The target was the large ribosomal subunit protein mL53 from Yarrowia, or possibly one domain of it. Its binding site spanned a helical stretch, a short loop and a neighbouring strand.

Target sequence: MITKYFTNIAVQFKASSAGAHTARTFLAAIPLSAKTGGTKIVAKVLPEAGNGEDKIEVKFKDGHVIKVDPKLGKFVDLSRQFDSHSQKLKIAEKIDA

Starting nanobody, numbered sequentially along the chain: QVQLQESGGGLVQTGGSLRLSCKASGRSFIILAMAWSRQAPGKQREFVASIIWPNGRAYYSGSVKGRFTVSRDNAKETVYLQMNDLKPEDSAVYYCAAKVLERGPEPYELNEYWGRGTQVTVSS

Backbone model:
């Protein structure tokens, strides 16, 4: 998963939800260098009884935001969605050189 | 705070086997991944194996693939490294690492911890 172009990562999930596995796998895939490189990472473990919904949200350096429900996809599919936008930013960075 | 305690190191003959263990302990944390690295005298620390905690998927360096197996016990919060067909080149201090979500003042923080290491020595 390409994290170079992320500015913000927000993950929230209920521990027992169908999305919890994907949400934790996504968090495990984030290199610690992203945190030290300035990406803001926020994680919440939601109360089981509350109305909160599972979410993975990524904000990119161009201000683009992708919000996904980890219950609706596997990590590989979510990673491809984020990488698709990162590739656009990588190409744009080279053209502006 | 999370603490990692390695065990199972020792002296073994070439072709022998050892099983390393590393237990994670502490207050209010969720393990995301655990890993093994090693460092021989005069060499840089190198990656050995890792395991993604939710799905159990394992990754290996080329030098140990097929000989070493990483596994986990969720209930014990423990990672294992089964080392088979050991060679003198495998002699090193083996370090355990953990990537965790750690409860601070909300929200949770992504942190990484390392153990003190355990010595593995493979004799001819």
């Amino acid at each position: 998963m390409i994290t170079k172009y992320f500015t913000n990562i927000a993950v929230q999930f209920k521990a027992s939800s169908a999305g919890a596995h994907t949400a934790r796998t996504f968090l495990a895939a984030i290199p610690l260098s992203a945190k030290t490189g300035g990406t803001k990472i926020v994680a919440k473990v939601l109360p089981e009884a509350g109305n909160g919904e599972d979410k993975i949200e990524v904000k990119f350096k161009d201000g683009h935001v992708i919000k996904v429900d980890p219950k609706l996809g596997k990590f590989v599919d979510l990673s491809r969605q984020f990488d698709s936008h990162s590739q656009k930013l990588k190409i744009a960075e080279k053209i502006d050189a | 705070q999370v603490q990692l305690q390695e065990s199972g190191g020792g002296l073994v003959q070439t072709g022998g086997s050892l099983r390393l263990s590393c237990k994670a302990s502490g207050r209010s944390f969720i393990i995301l991944a655990m890993a093994w690295s090693r460092q021989a005298p005069g060499k840089q620390r190198e990656f050995v194996a890792s395991i993604i905690w939710p799905n159990g998927r394992a990754y290996y360096s080329g030098s140990v693939k097929g000989r070493f197996t990483v596994s986990r016990d969720n209930a014990k919060e423990t990672v294992y490294l089964q080392m088979n067909d050991l060679k003198p080149e495998d002699s090193a201090v083996y370090y355990c690492a953990a990537k965790v979500l750690e409860r601070g003042p909300e929200p949770y923080e992504l942190n990484e911890y390392w153990g003190r290491g355990t010595q593995v020595t493979v004799s001819s």

All structures, and all gains, losses and ties in binding, were computed rather than measured. Each round changed the parent, meaning the best design up to that point.

## Round 1

With L101N/P107E, the binder was predicted to bind far less tightly. In the parent's CDR3, Leu101 had packed against target Leu27 and Ala43, and Pro107 against target Val42. The variant could not be placed reliably. Polar groups may have suited these nonpolar contacts poorly, but neither change was tested alone.

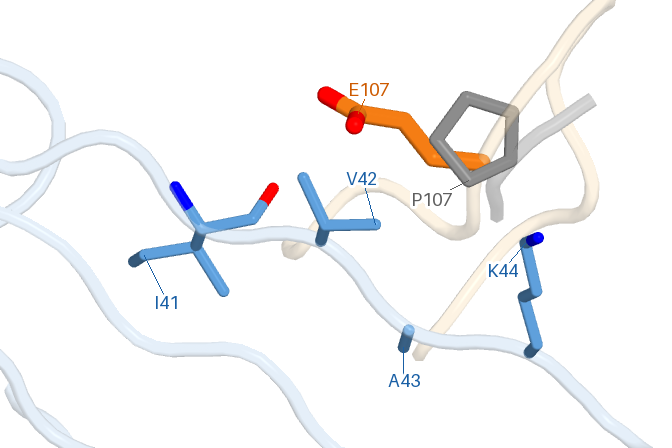
P107E overlaid on the parent's pose near target Ile41 to Lys44, with the old side chain gray, the new one orange and target residues blue. Throughout, dashed lines are the polar contacts of just the one model drawn; the discussion ignores those that don't recur across predictions.

## Round 2

When N55H/P107A was introduced, predicted binding improved. In CDR2, Asn55 had rested on target His21, whereas His55 lay against Thr25. Ala107 only grazed the target strand where proline had packed on Val42. The credit could not be divided, and both changes were carried forward.

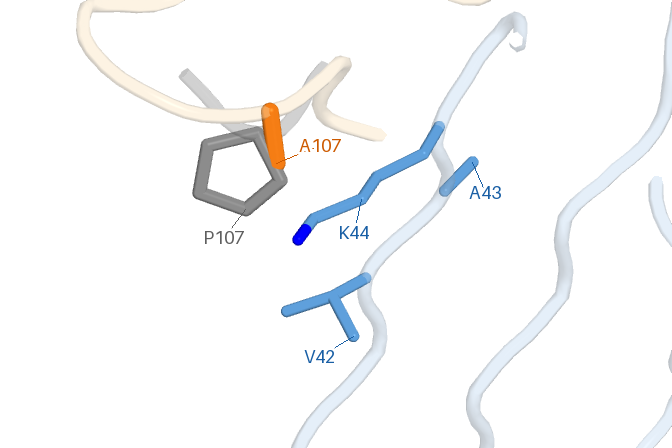
P107A beside target Val42, Ala43 and Lys44.

## Round 3

P54D/E112F appeared beneficial to predicted binding. Pro54 had packed on target His21 and Arg24; Asp54 added a hydrogen bond to the first and formed a salt bridge with the second. In CDR3, Glu112 had touched only target Leu32, while Phe112 also covered Pro31 and Lys35. The binder's framework residue Trp114 joined in against target Leu32. Either change could have driven the gain, and both were kept.

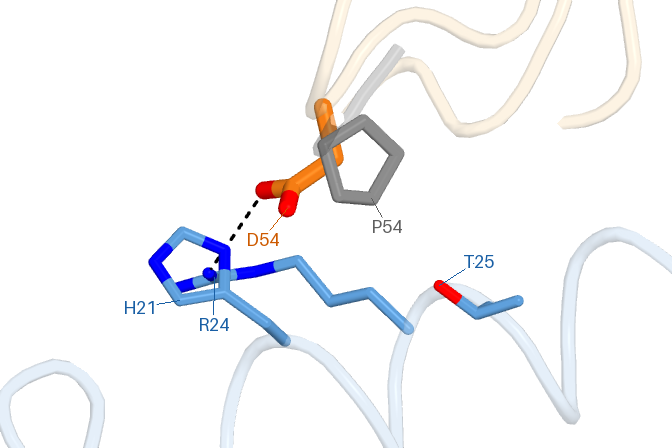
P54D beside target His21, Arg24 and Thr25.

## Round 4

Due to Y108I, the modelled interaction was severely undermined. Tyr108 in CDR3 had made a main-chain hydrogen bond with target Ala43 and packed on Ala43 and Val45. The variant had no dependable pose. A branched aliphatic side chain was perhaps a poor substitute for a flat ring on this strand.

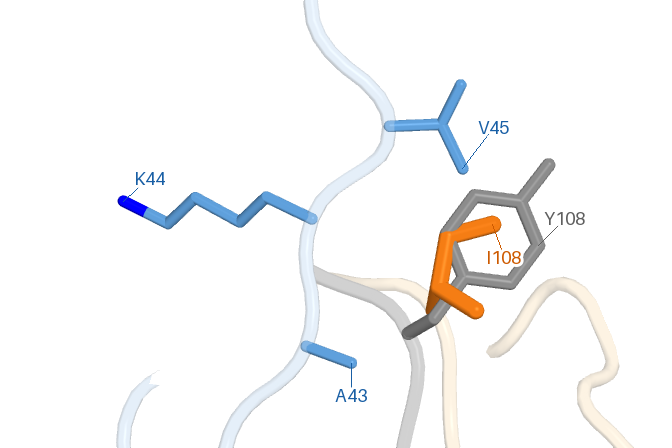
Y108I beside target Ala43, Lys44 and Val45.

## Round 5

With I52V/L110F, the binder was expected to bind less tightly. Position 52 in CDR2 only brushed target Ala28 with either side chain. In CDR3, Phe110 kept leucine's packing on target Ile30 and Ile41 and its backbone hydrogen bond to Lys35, and also reached Leu27. However, binder Trp114 lost target Leu32, so the larger ring may have disturbed nearby packing.

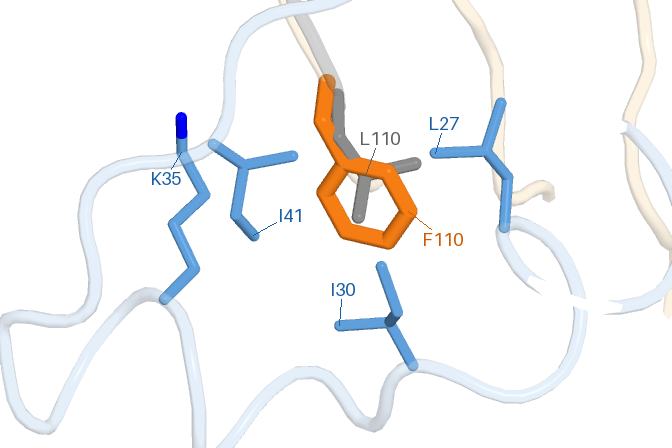
L110F among target Leu27, Ile30, Lys35 and Ile41.

## Round 6

When D54V entered the parent, computed binding improved. Valine gave up aspartate's hydrogen bond to target His21 and salt bridge with Arg24, and simply packed on both. Nonpolar contact with the histidine ring and arginine's carbon chain seemed more valuable than polar bonds that must compete with water. Val54 was carried forward.

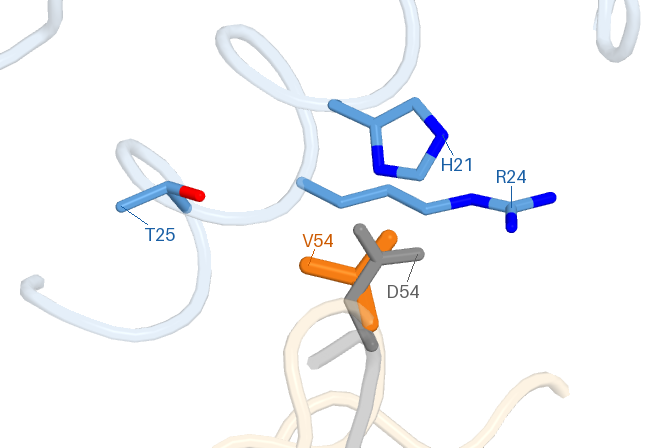
D54V beside target His21, Arg24 and Thr25.

## Round 7

L101Y appeared highly detrimental to predicted binding. Leucine had bridged target Leu27 on the helix and Ala43 on the strand, and with tyrosine no trustworthy complex emerged. That space probably could not accept a bulkier, polar-tipped ring.

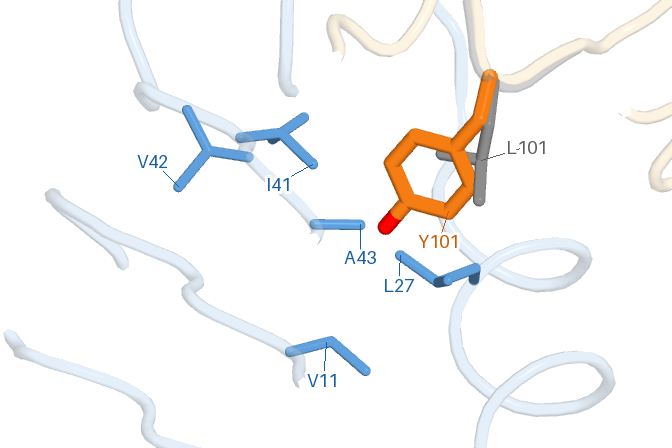
L101Y overlaid on the parent's pose near target Val11, Leu27, Ile41, Val42 and Ala43.

## Round 8

Due to Y108S/N111Q, the predicted interaction was undermined. Ser108 retained the main-chain bond and packing with target Ala43 but lost Val45. In CDR3, Gln111 hydrogen-bonded to target Lys35 as asparagine had. The missing ring was the likelier cause, though it was not isolated.

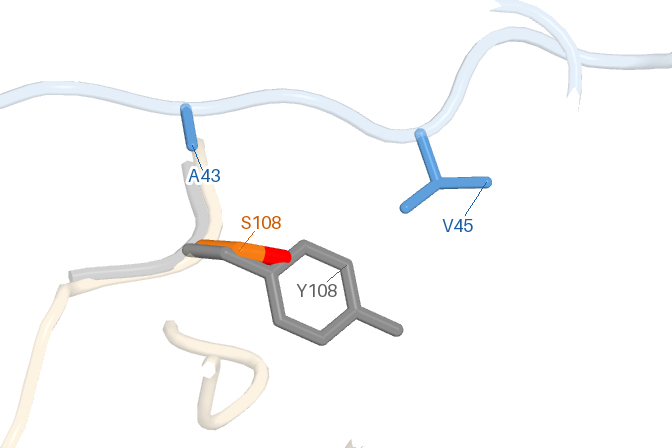
Y108S beside target Ala43 and Val45.

## Round 9

With I30M/F112Y, the modelled binder held the target less tightly. In CDR1, binder Ile30 had scarcely reached target Val45, while methionine packed on Arg24. Tyr112 kept phenylalanine's packing and added hydrogen bonds to the backbone of target Ile30, Pro31 and Leu32. These added contacts did not explain the decline.

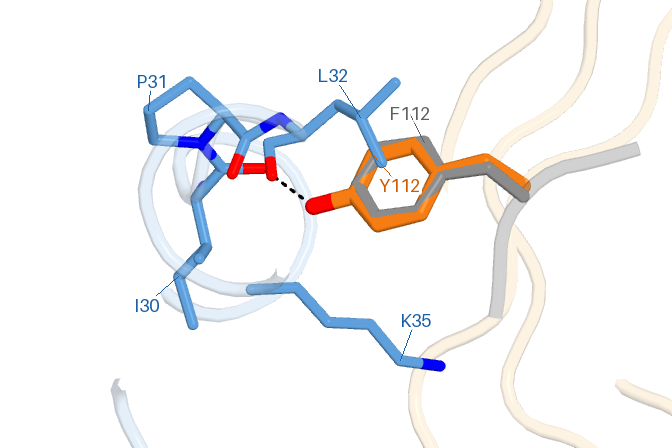
F112Y beside target Ile30, Pro31, Leu32 and Lys35.

## Round 10

When V54T was introduced, predicted binding weakened. Threonine still packed on target Arg24 and gained a hydrogen bond to Thr25, but lost valine's contact with His21. Since the two side chains are similar in shape, this again suggested a preference for nonpolar packing.

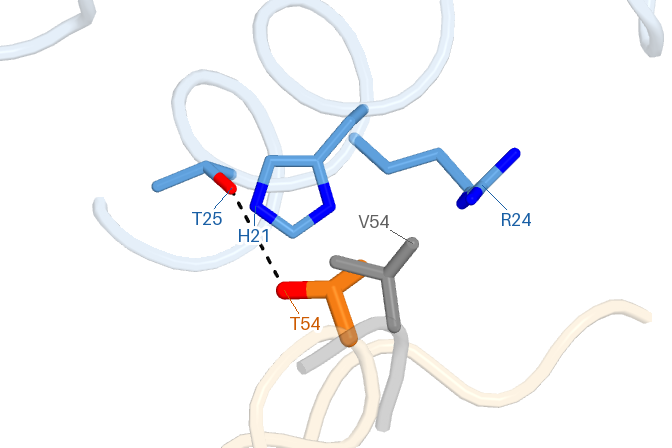
V54T beside target His21, Arg24 and Thr25.

## Round 11

F112L appeared detrimental to computed binding. Leu112 kept target Leu32 but lost Pro31 and Lys35. Binder Leu110 gained contact with target Leu32, while Trp114 lost it. The broad phenyl ring apparently covered this patch better than leucine could.

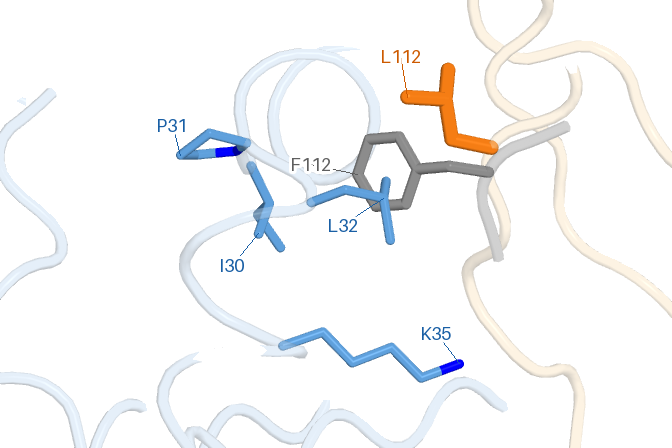
F112L beside target Ile30, Pro31, Leu32 and Lys35.

## Round 12

N111D left the predicted interaction essentially undisturbed. Asparagine's hydrogen bond to target Lys35 became a salt bridge, possibly offset by the cost of stripping water from a charge. The parent kept Asn111.

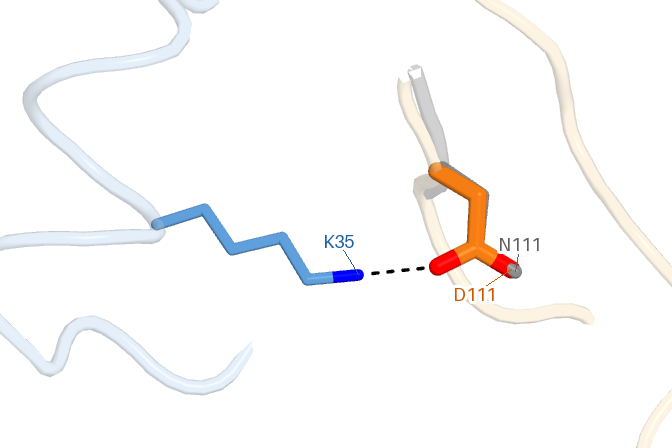
N111D beside target Lys35.

## Round 13

With Y108W/F112L, the binder was predicted to bind about as tightly. Trp108 preserved tyrosine's contacts and added target Lys44, while Leu112 again touched only target Leu32. Elsewhere, binder Ile31 gained a backbone hydrogen bond to target Arg24, Lys99 reached target Leu32, and Leu101 reached target Phe13. Binder Leu110 lost target Ile41, and Trp114 lost target Leu32. Because F112L alone had been unfavourable, tryptophan probably compensated, but neither change was kept.

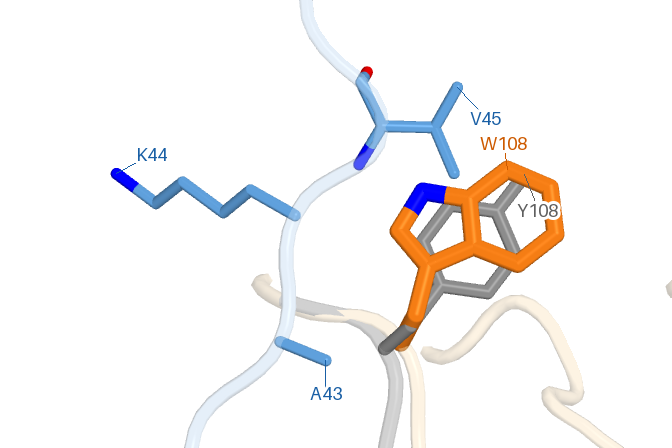
Y108W beside target Ala43, Lys44 and Val45.

## Round 14

When Y108F/L110I was introduced, modelled binding weakened sharply. Phe108 reproduced tyrosine's contacts, and Ile110 kept leucine's while adding target Leu27. Binder Phe112 slipped off target Lys35, but such small differences did not account for so large a drop.

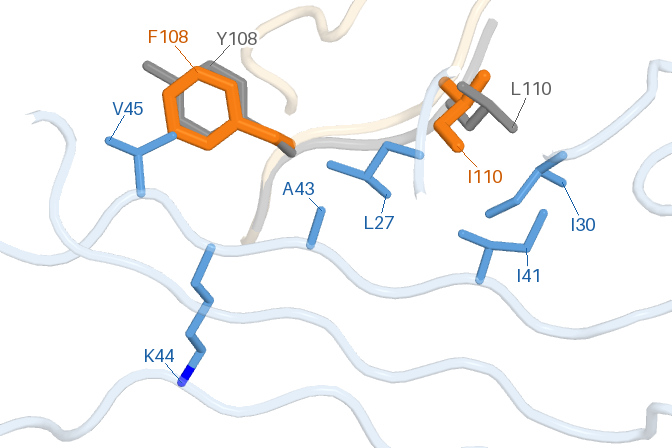
Y108F/L110I beside target Leu27, Ile30, Ile41, Ala43, Lys44 and Val45.

## Round 15

L32W/F112I appeared strongly detrimental to predicted binding. The binder's Leu32, in CDR1, had nestled against target Arg24, Leu27 and Ala28, and Phe112 had covered target Pro31, Leu32 and Lys35. No reliable binding arrangement was found. Crowding at the helix, loss of the ring at 112, or both could have been responsible.

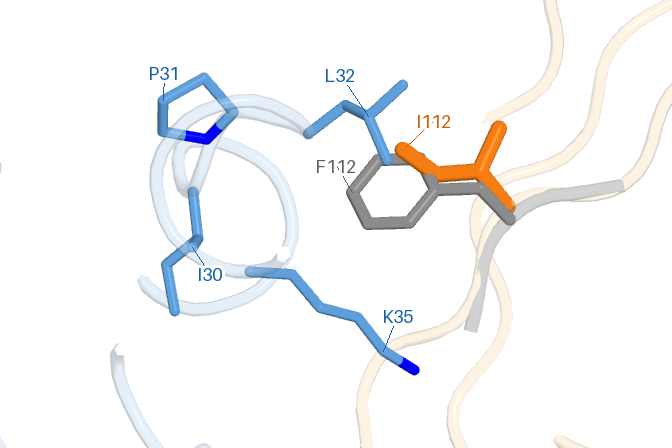
F112I overlaid on the parent's pose near target Ile30, Pro31, Leu32 and Lys35.

## Round 16

Due to L110M/F112L, the computed interaction was badly undermined. Met110 kept leucine's contacts and added target Leu32, while Leu112 again lost Pro31 and Lys35. Binder Ile31 gained a backbone hydrogen bond to target Arg24, but Lys99 stopped packing on target Ala28 and Trp114 left target Leu32. The drop exceeded that of F112L alone, suggesting that the flexible methionine added a cost.

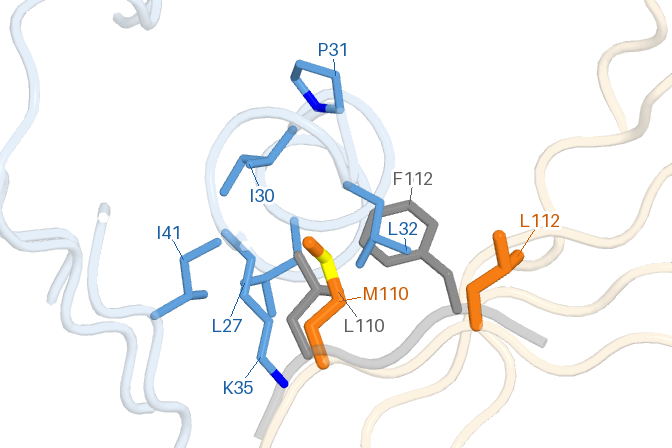
L110M/F112L among target Leu27, Ile30, Pro31, Leu32, Lys35 and Ile41.

## Round 17

With K99Y, the binder was expected to bind much less tightly. Lys99 in CDR3 had packed on target Ala28 and hydrogen-bonded to the backbone of target Ala28 and Ile30. Tyrosine kept the packing but only the Ile30 bond. Binder Phe112 also lost target Pro31 and Lys35, and Trp114 lost target Leu32. Lysine's amine probably suited the carbonyls at the helix end, whereas the ring unsettled its neighbours.

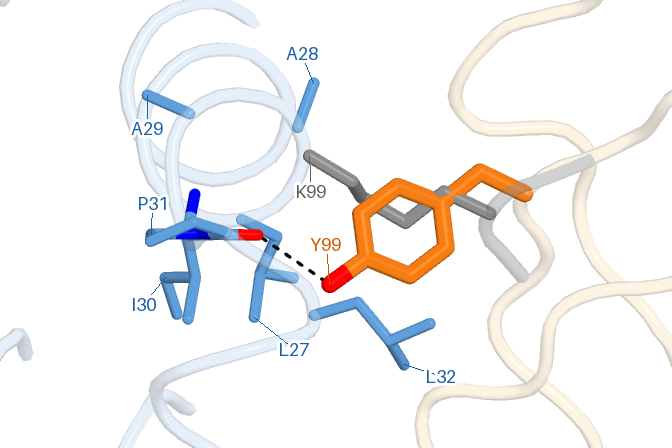
K99Y beside target Leu27, Ala28, Ala29, Ile30, Pro31 and Leu32.

## The final design

The best design came from round 6 and carried P54V/N55H/P107A/E112F. It was predicted to bind far better than the start, with moderate confidence in its interface.

Final sequence: QVQLQESGGGLVQTGGSLRLSCKASGRSFIILAMAWSRQAPGKQREFVASIIWVHGRAYYSGSVKGRFTVSRDNAKETVYLQMNDLKPEDSAVYYCAAKVLERGPEAYELNFYWGRGTQVTVSS

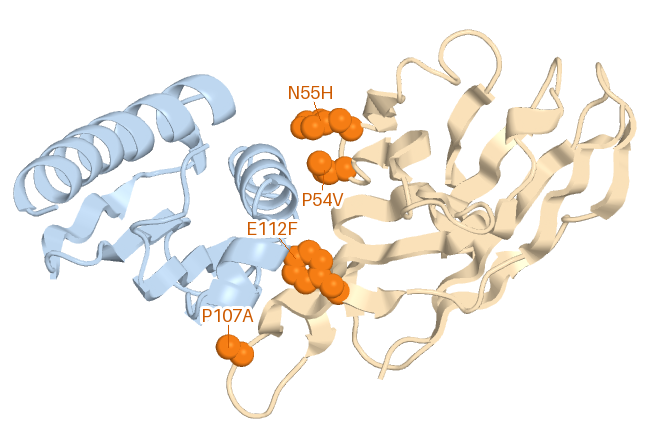
The whole final complex, with the target pale blue, the binder pale orange and side chains that differ from the start as orange spheres.

Along the target helix, the predictions favoured compact nonpolar side chains: binder Leu32 and Ile52 at Ala28, Val54 on His21 and Arg24, and Leu101 between Leu27 and Ala43. Binder His55 packed on target His21 and hydrogen-bonded to Thr25 in the final model, and Lys99 bonded to the backbone at the helix end.

On the target strand, they favoured a large aromatic at binder position 108, either tyrosine or possibly tryptophan, with its main chain bonded to Ala43. Binder Leu110 fitted against target Ile30 and Ile41, while Phe112, supported by Trp114, covered the patch around target Leu32. Position 111 accepted asparagine or aspartate opposite target Lys35.

The predictions argued against polar side chains at binder position 54, tyrosine at 99 or 101, isoleucine at 108 and leucine at 112. Every replacement of Leu110 also fared worse, though always alongside another change. Extra hydrogen bonds or salt bridges were no dependable route to tighter predicted binding.